Q: The target is Ferrous iron transport protein A, with this sequence: MPDRNNHMTLAELRNGMRADITAMNASDPGIIRLMTLGLVEGVAVEFRNAAIGGDPIEVSVFGASVSVRLDQARQIEVSPLEP

The starting minibinder is: MSERERREEEERERRRLAAYRAHLEKMLRTSKNPEIRELSELILEIMDRGKASFEVLAAIPALVLVMGSREELEELRRATPEEIREKIEAFLAQ

This is the structural model for those sequences.
């Protein structure tokens, strides 16, 4: 069994990667706002790109682009999906 | 000119709604969390009544999370899409 102590966050997605959202910090108003755009547990997201300087990142959810600042992306846990 | 753009937007909306439905049906079938299954069923019910946009439907999980009472949740179950949009806007204005 692989070691599960080191969870991946949305901030670590790279080109060509997809992941399922597994947990979110729902105490942060910024995270709640992202939830209103469809970023919730169980949803698949795909990395699209990053802005100049690497922040924010752009991800795809249900075919729509959503910009996520890295300090918020670090609060969203994900599980990588196979290509 | 604007007719073509309207058609393209409607097609994108239809695709988003279809993808969201597939996601909700998957959650209802496979999630081990009974709260997620109940939420998925609620959103599918609202979607099946028609006229709700993806924007309205996708915001429901956040709205449910911040609502504090069963009475408010049952009101949401019976609400029109416009009433739901009003609740979302009121929440986001805080």
């Amino acid at each position: 069994m692989p070691d599960r102590n080191n969870h991946m966050t949305l901030a670590e997605l790279r080109n060509g990667m997809r992941a399922d959202i597994t947990a979110m910090n729902a105490s942060d108003p910024g995270i709640i706002r992202l939830m209103t755009l469809g970023l919730v547990e169980g949803v698949a997201v795909e990395f699209r790109n990053a802005a100049i300087g690497g922040d924010p990142i752009e991800v795809s959810v249900f075919g729509a682009s959503v910009s996520v600042r890295l300090d918020q992306a670090r609060q969203i846990e994900v599980s990588p999906l196979e290509p | 000119m604007s007719e073509r753009e309207r058609r393209e937007e409607e097609e994108r909306e239809r695709r988003r709604l279809a993808a969201y439905r597939a996601h909700l049906e998957k959650m209802l079938r496979t999630s081990k969390n009974p709260e997620i299954r109940e939420l998925s069923e609620l959103i599918l019910e609202i979607m099946d009544r028609g006229k709700a946009s993806f924007e309205v439907l996708a915001a429901i999980p956040a709205l449910v999370l911040v609502m504090g009472s069963r009475e408010e949740l049952e009101e949401l179950r019976r609400a029109t899409p416009e009433e739901i949009r009003e609740k979302i806007e009121a929440f986001l204005a805080q």

A: All the structures and binding outcomes discussed here are computed predictions, not measurements.

Q: The first trial is F91W, in the binder's fifth helix. How does it fare?

A: By the model, it is less likely to bind than the starting design. Binder F91 rests against target I32, and tryptophan keeps that contact while also reaching target T36. The added contact does not explain the setback, but it shows that touching more of the target need not help.

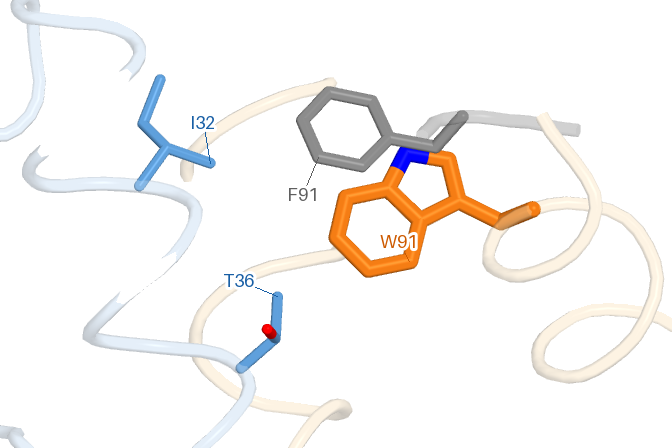
F91W beside target I32 and T36, with the old side chain in gray, the new one in orange and the target's residues in blue. Here and below, any dashes link polar atoms that lie close in one sampled model; the description keeps to bonds found in a majority of the models.

Q: What about A62T, in the binder's third helix?

A: Binding becomes far less likely in the model. The alanine's methyl group sits against M35 and T36 on a target helix, whereas the threonine variant cannot be placed on the target with confidence. The spot may need a side chain that is both very small and nonpolar.

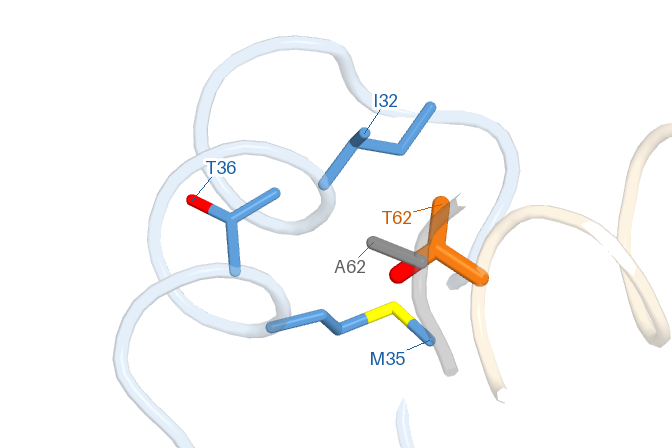
A62T with target I32, M35 and T36.

Q: In the binder's first helix, what does H23K do?

A: It makes the design far less likely to bind, by the model. Binder H23 lies against target G42, V43 and F62, and with lysine there is no reliable picture of the complex. A flat ring plausibly suits this mostly nonpolar patch better than a flexible, charged chain.

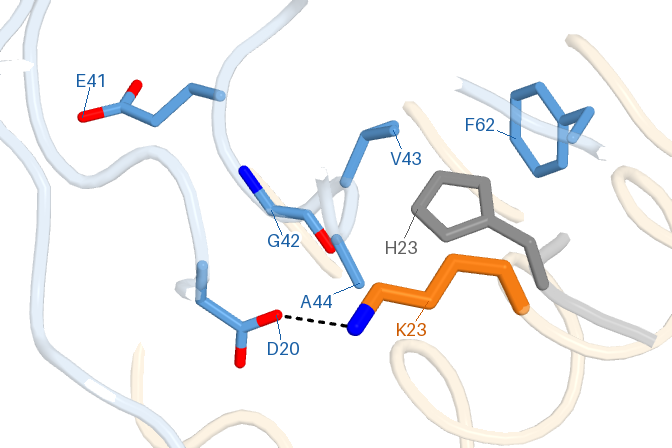
H23K among target D20, E41, G42, V43, A44 and F62.

Q: How does A62S turn out?

A: The model finds it much less likely to bind. Alanine's fit against target M35 and T36 gives way to an uncertain placement of the binder. Serine adds only a hydroxyl, so even a little extra bulk, or the burial of a polar group, appears costly.

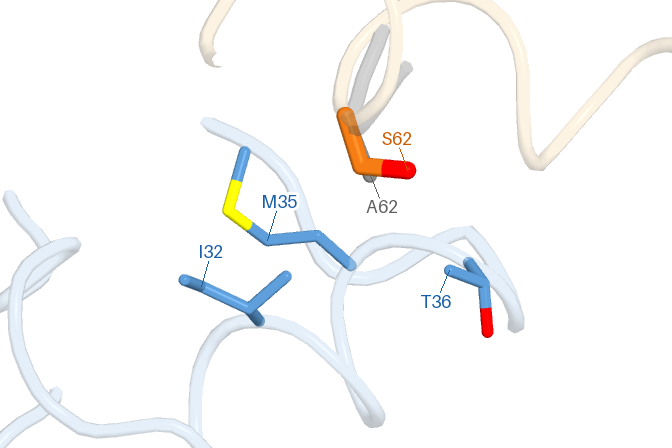
A62S next to target I32, M35 and T36.

Q: And A62L, at the same binder position?

A: This too is far less likely to bind, by the model, and no dependable arrangement emerges. Leucine is nonpolar, like the alanine that meets target M35 and T36, but considerably larger. That suggests hydrophobicity is not enough, and that size matters in its own right.

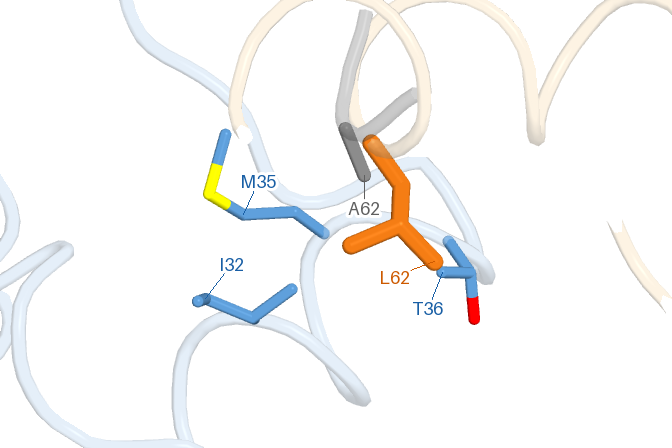
A62L laid onto the earlier design's pose, with target I32, M35 and T36.

Q: What happens with A59S, a turn earlier on that binder helix?

A: The predicted chance of binding falls. Both alanine and serine touch target T36, so the contacts alone do not explain it. One possibility is that the hydroxyl gives up water without gaining a good hydrogen bond in return.

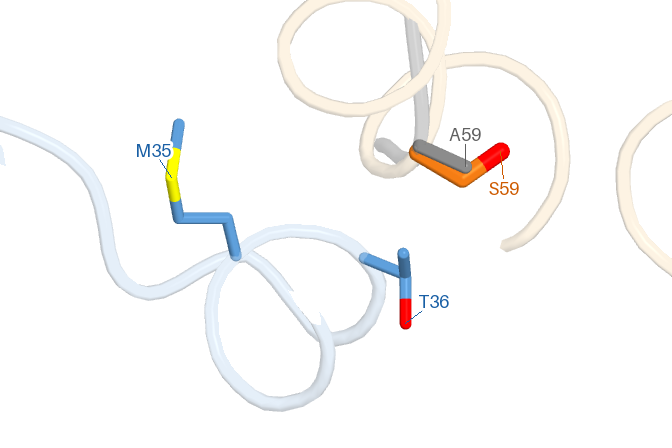
A59S alongside target M35 and T36.

Q: What does the model make of A62F?

A: It rates the variant far less likely to bind. Alanine nestles against target M35 and T36, but with phenylalanine the binder has no trustworthy position. The ring probably needs more room than the two helices leave between them.

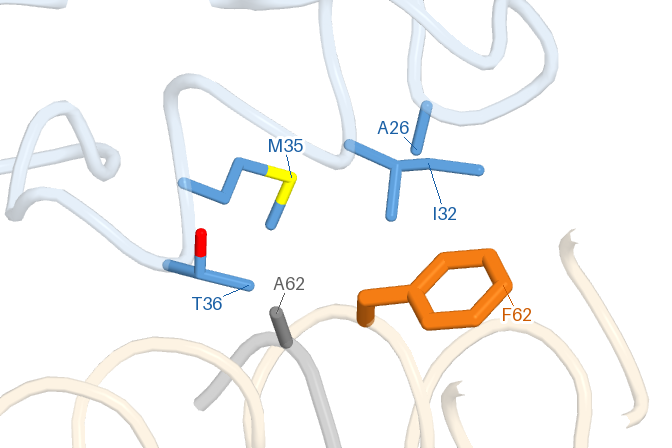
A62F with target A26, I32, M35 and T36.

Q: How does A59Y compare with the running best?

A: It is far less likely to bind, by the model, than the starting design, which still holds that place. Binder A59 meets target T36, while the tyrosine variant's contacts are too uncertain to describe. This may be another close approach with little space for a ring.

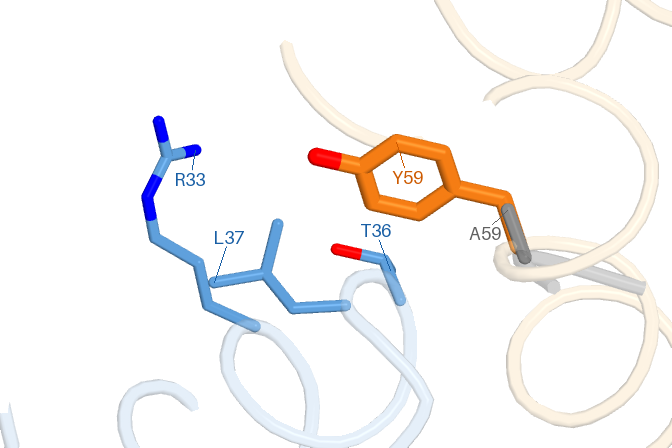
A59Y overlaid on the earlier design's pose, near target R33, T36 and L37.

Q: And the substitution A59Q?

A: Here again the model makes binding much less likely. Glutamine still touches target T36, as alanine does, so no lost partner accounts for it. Taken with serine and tyrosine, it suggests that binder position 59 disfavors larger, more polar side chains, with the smallest change costing least.

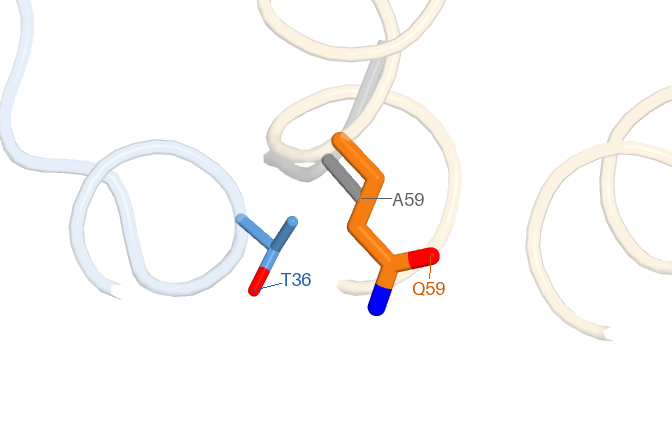
A59Q beside target T36.

Q: What comes of M27Q, in the binder's first helix?

A: The design is far more likely to bind, by the model, and becomes the running best, so M27Q is carried forward. Methionine lies against target G42, whereas glutamine only grazes target E41. Elsewhere, binder H23 loses its contact with target G42, and binder V66 loses its contact with target I32.

Those losses do not explain so large a gain. Perhaps a polar amide is more comfortable than methionine beside an acidic residue at the edge of the interface, or perhaps the binder settles a little differently.

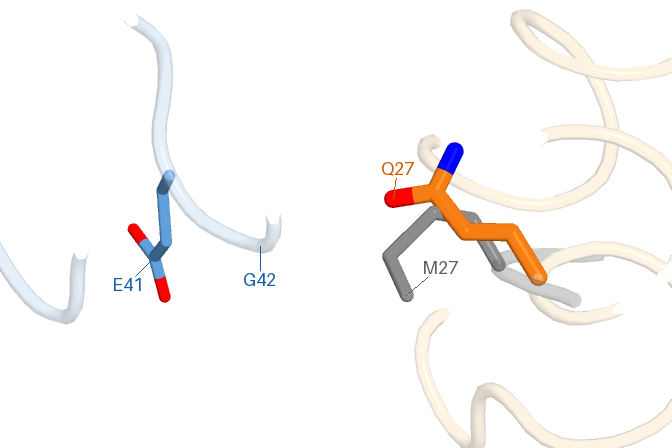
M27Q with target E41 and G42.

Q: With Q27 in the binder, what does F91W do?

A: It leaves the design far less likely to bind than the new running best, according to the model. In this background binder F91 touches target I32 and T36. Tryptophan keeps only I32, and binder P61 also parts from target V40. The larger ring may nudge the binder out of its fit, which would agree with its doing worse in both backgrounds.

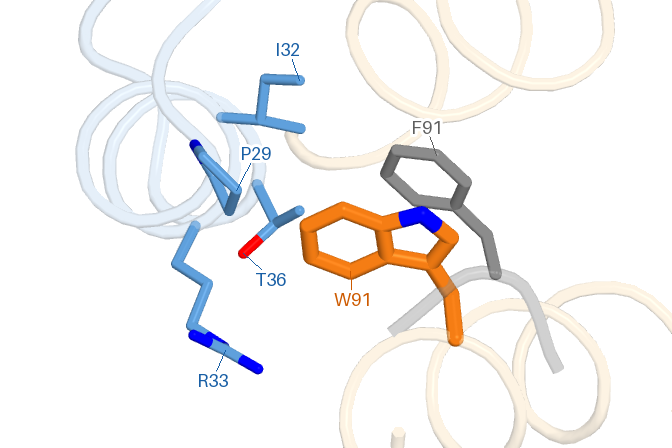
F91W among target P29, I32, R33 and T36.

Q: How about R16Q, in the binder's first helix?

A: By the model, binding is far less likely. Binder R16 leans on target A64, while glutamine instead forms a hydrogen bond to the backbone of target F62. That bond apparently does not make up for arginine's reach or charge. A new hydrogen bond often gains little, since both partners could otherwise bond to water.

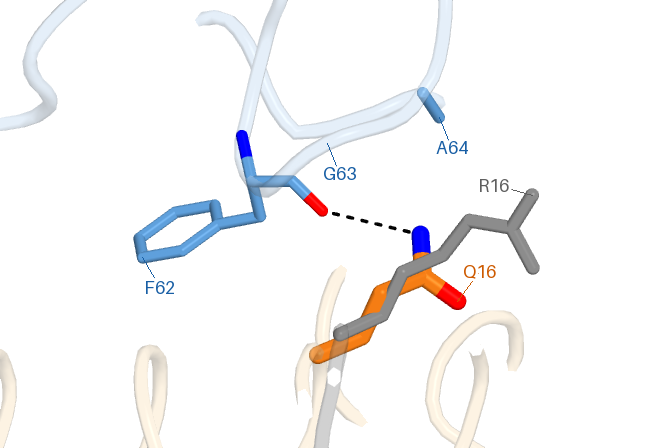
R16Q near target F62, G63 and A64.

Q: What is the outcome of L92K, in the binder's fifth helix?

A: The variant is less likely to bind in the model. Leucine rests against target R33, but lysine merely brushes target T36. Leucine can lie along the hydrocarbon stretch of an arginine, so the substitution may trade useful packing for an unwelcome pairing of positive charges.

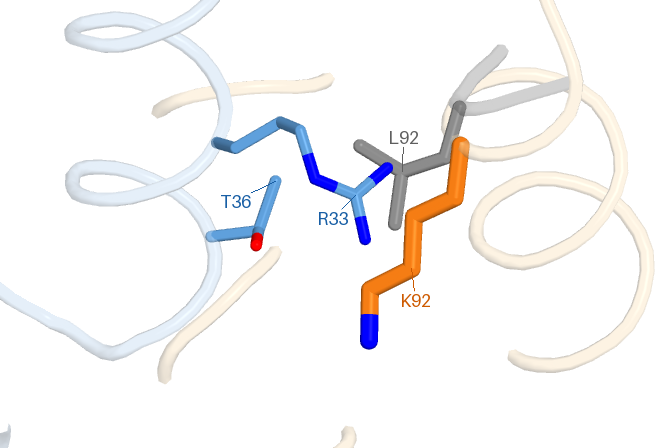
L92K with target R33 and T36.

Q: Where does Y20D, in the binder's first helix, leave the design?

A: Far less likely to bind, by the model. Binder Y20 sits against F62 in a target loop, and the aspartate variant yields no credible complex. The likely cause is that an aromatic partner for that ring gives way to a short, charged group that is costly to bury.

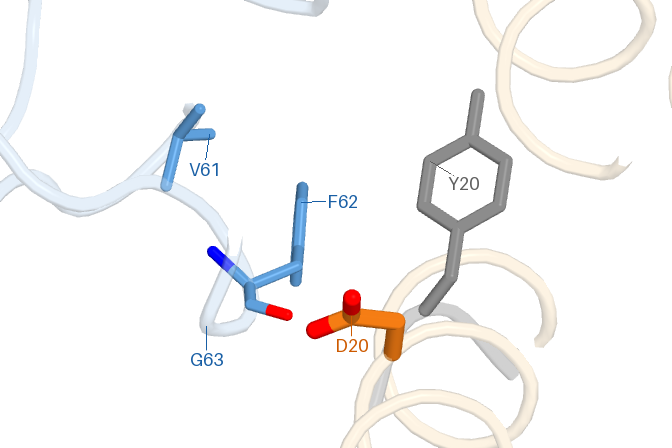
Y20D placed on the earlier design's pose, with target V61, F62 and G63.

Q: Back in the binder's third helix, what about A62H?

A: The modelled likelihood of binding drops sharply. Alanine's contacts with target M35 and T36 are replaced by no well-defined interface. Threonine, serine, leucine, phenylalanine and histidine differ widely in chemistry, but all are larger than alanine, so a tight space is the simplest reading.

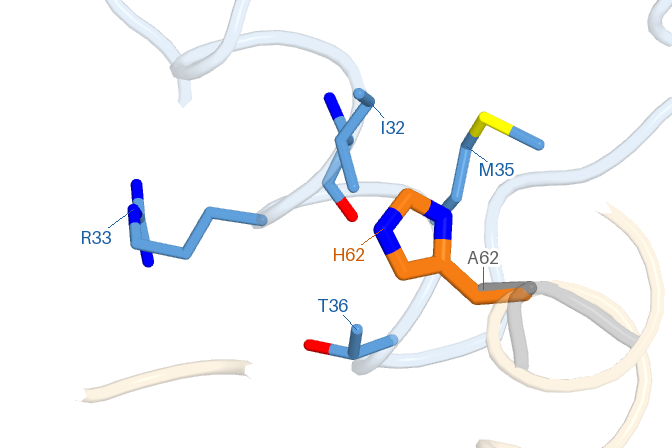
A62H set onto the earlier design's pose, with target I32, R33, M35 and T36.

Q: How does F54V, in the same helix, come out?

A: The model judges it much less likely to bind. Binder F54 contacts target F62, and with valine the binder's placement becomes doubtful. Valine is still hydrophobic, so what goes missing is probably the reach and broad face of the ring.

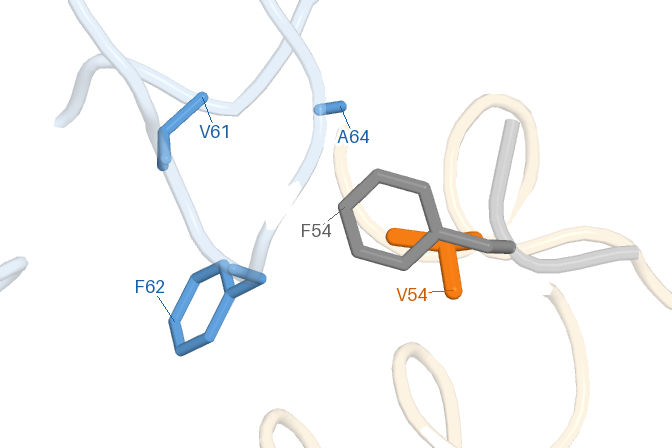
F54V superimposed on the earlier design's pose, with target V61, F62 and A64.

Q: What does H23T do to the running best?

A: It makes binding far less likely, by the model. Binder H23 here touches target V43 and F62, while the threonine variant cannot be positioned reliably. Neither long lysine nor short threonine stands in for histidine, which points to the ring's shape as the useful feature.

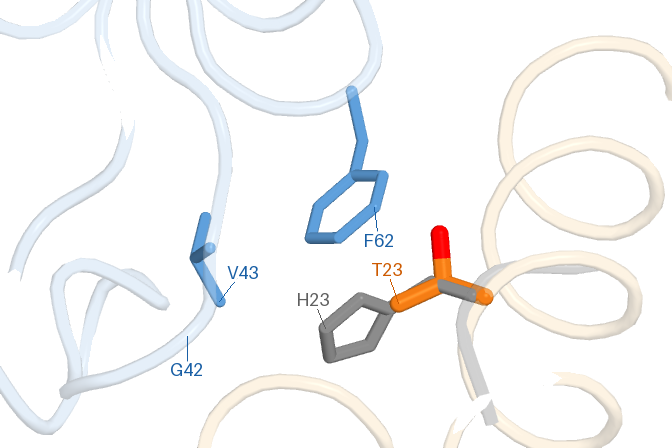
H23T laid onto the earlier design's pose, with target G42, V43 and F62.

Q: And A58I, in the binder's third helix?

A: This design is more likely to bind, by the model, and becomes the running best. Alanine only skims target M35, T36 and G38, whereas isoleucine settles against target L37 and G38. Binder F54 also gains a contact with target A64. Unlike binder A59 and A62, this alanine seems to leave spare room, which a larger nonpolar side chain can fill.

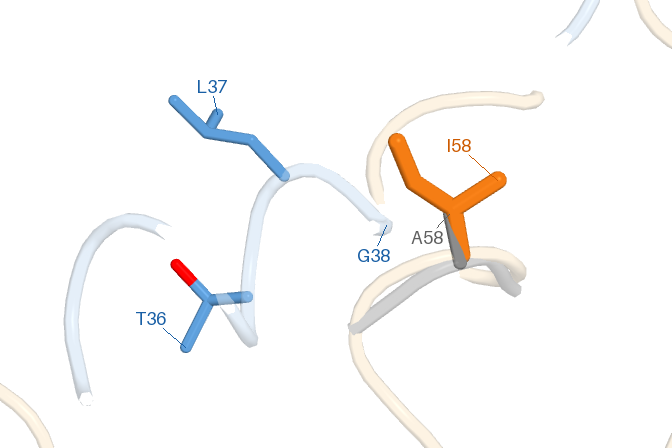
A58I beside target T36, L37 and G38.

Q: Which design is best overall?

A: The one carrying M27Q and A58I. By the model it is far more likely to bind than the starting design, and its interface is predicted with confidence.

Its sequence is: MSERERREEEERERRRLAAYRAHLEKQLRTSKNPEIRELSELILEIMDRGKASFEVLIAIPALVLVMGSREELEELRRATPEEIREKIEAFLAQ

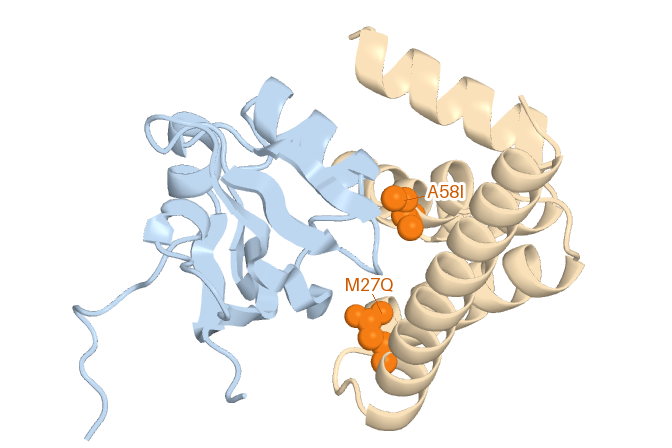
The whole final complex, with the target in pale blue, the binder in pale orange and the side chains that differ from the start as orange spheres.

Q: What does this target want from a binder?

A: The predictions favor surrounding target F62 with rings. Binder Y20, H23 and F54 all meet it, and every replacement tried for them, each lacking a ring, makes predicted binding far less likely. Nearby, arginine is favored over glutamine at binder position 16, against target A64. Binder A19 also touches target F62, and binder P61 touches target V40, but no trial tests alternatives to either.

Along the target's helical stretch from I32 to L37, the predictions favor nonpolar side chains sized to the space. That means alanine at binder position 59, against target T36, and at binder position 62, against target M35 and T36. At binder position 58 it means the larger isoleucine, reaching target L37 and G38. Binder F91 covers target I32 and T36, and binder L92 covers target R33 and T36. At binder position 27, glutamine is strongly favored over methionine despite making little contact.

The predictions argue against enlarging binder A59 or A62, even by a hydroxyl, against removing the rings around target F62, and against tryptophan at binder position 91 or lysine at 92. They favor extra bulk at the alanine that falls short of the target, and leaving the snugly fitted alanines alone.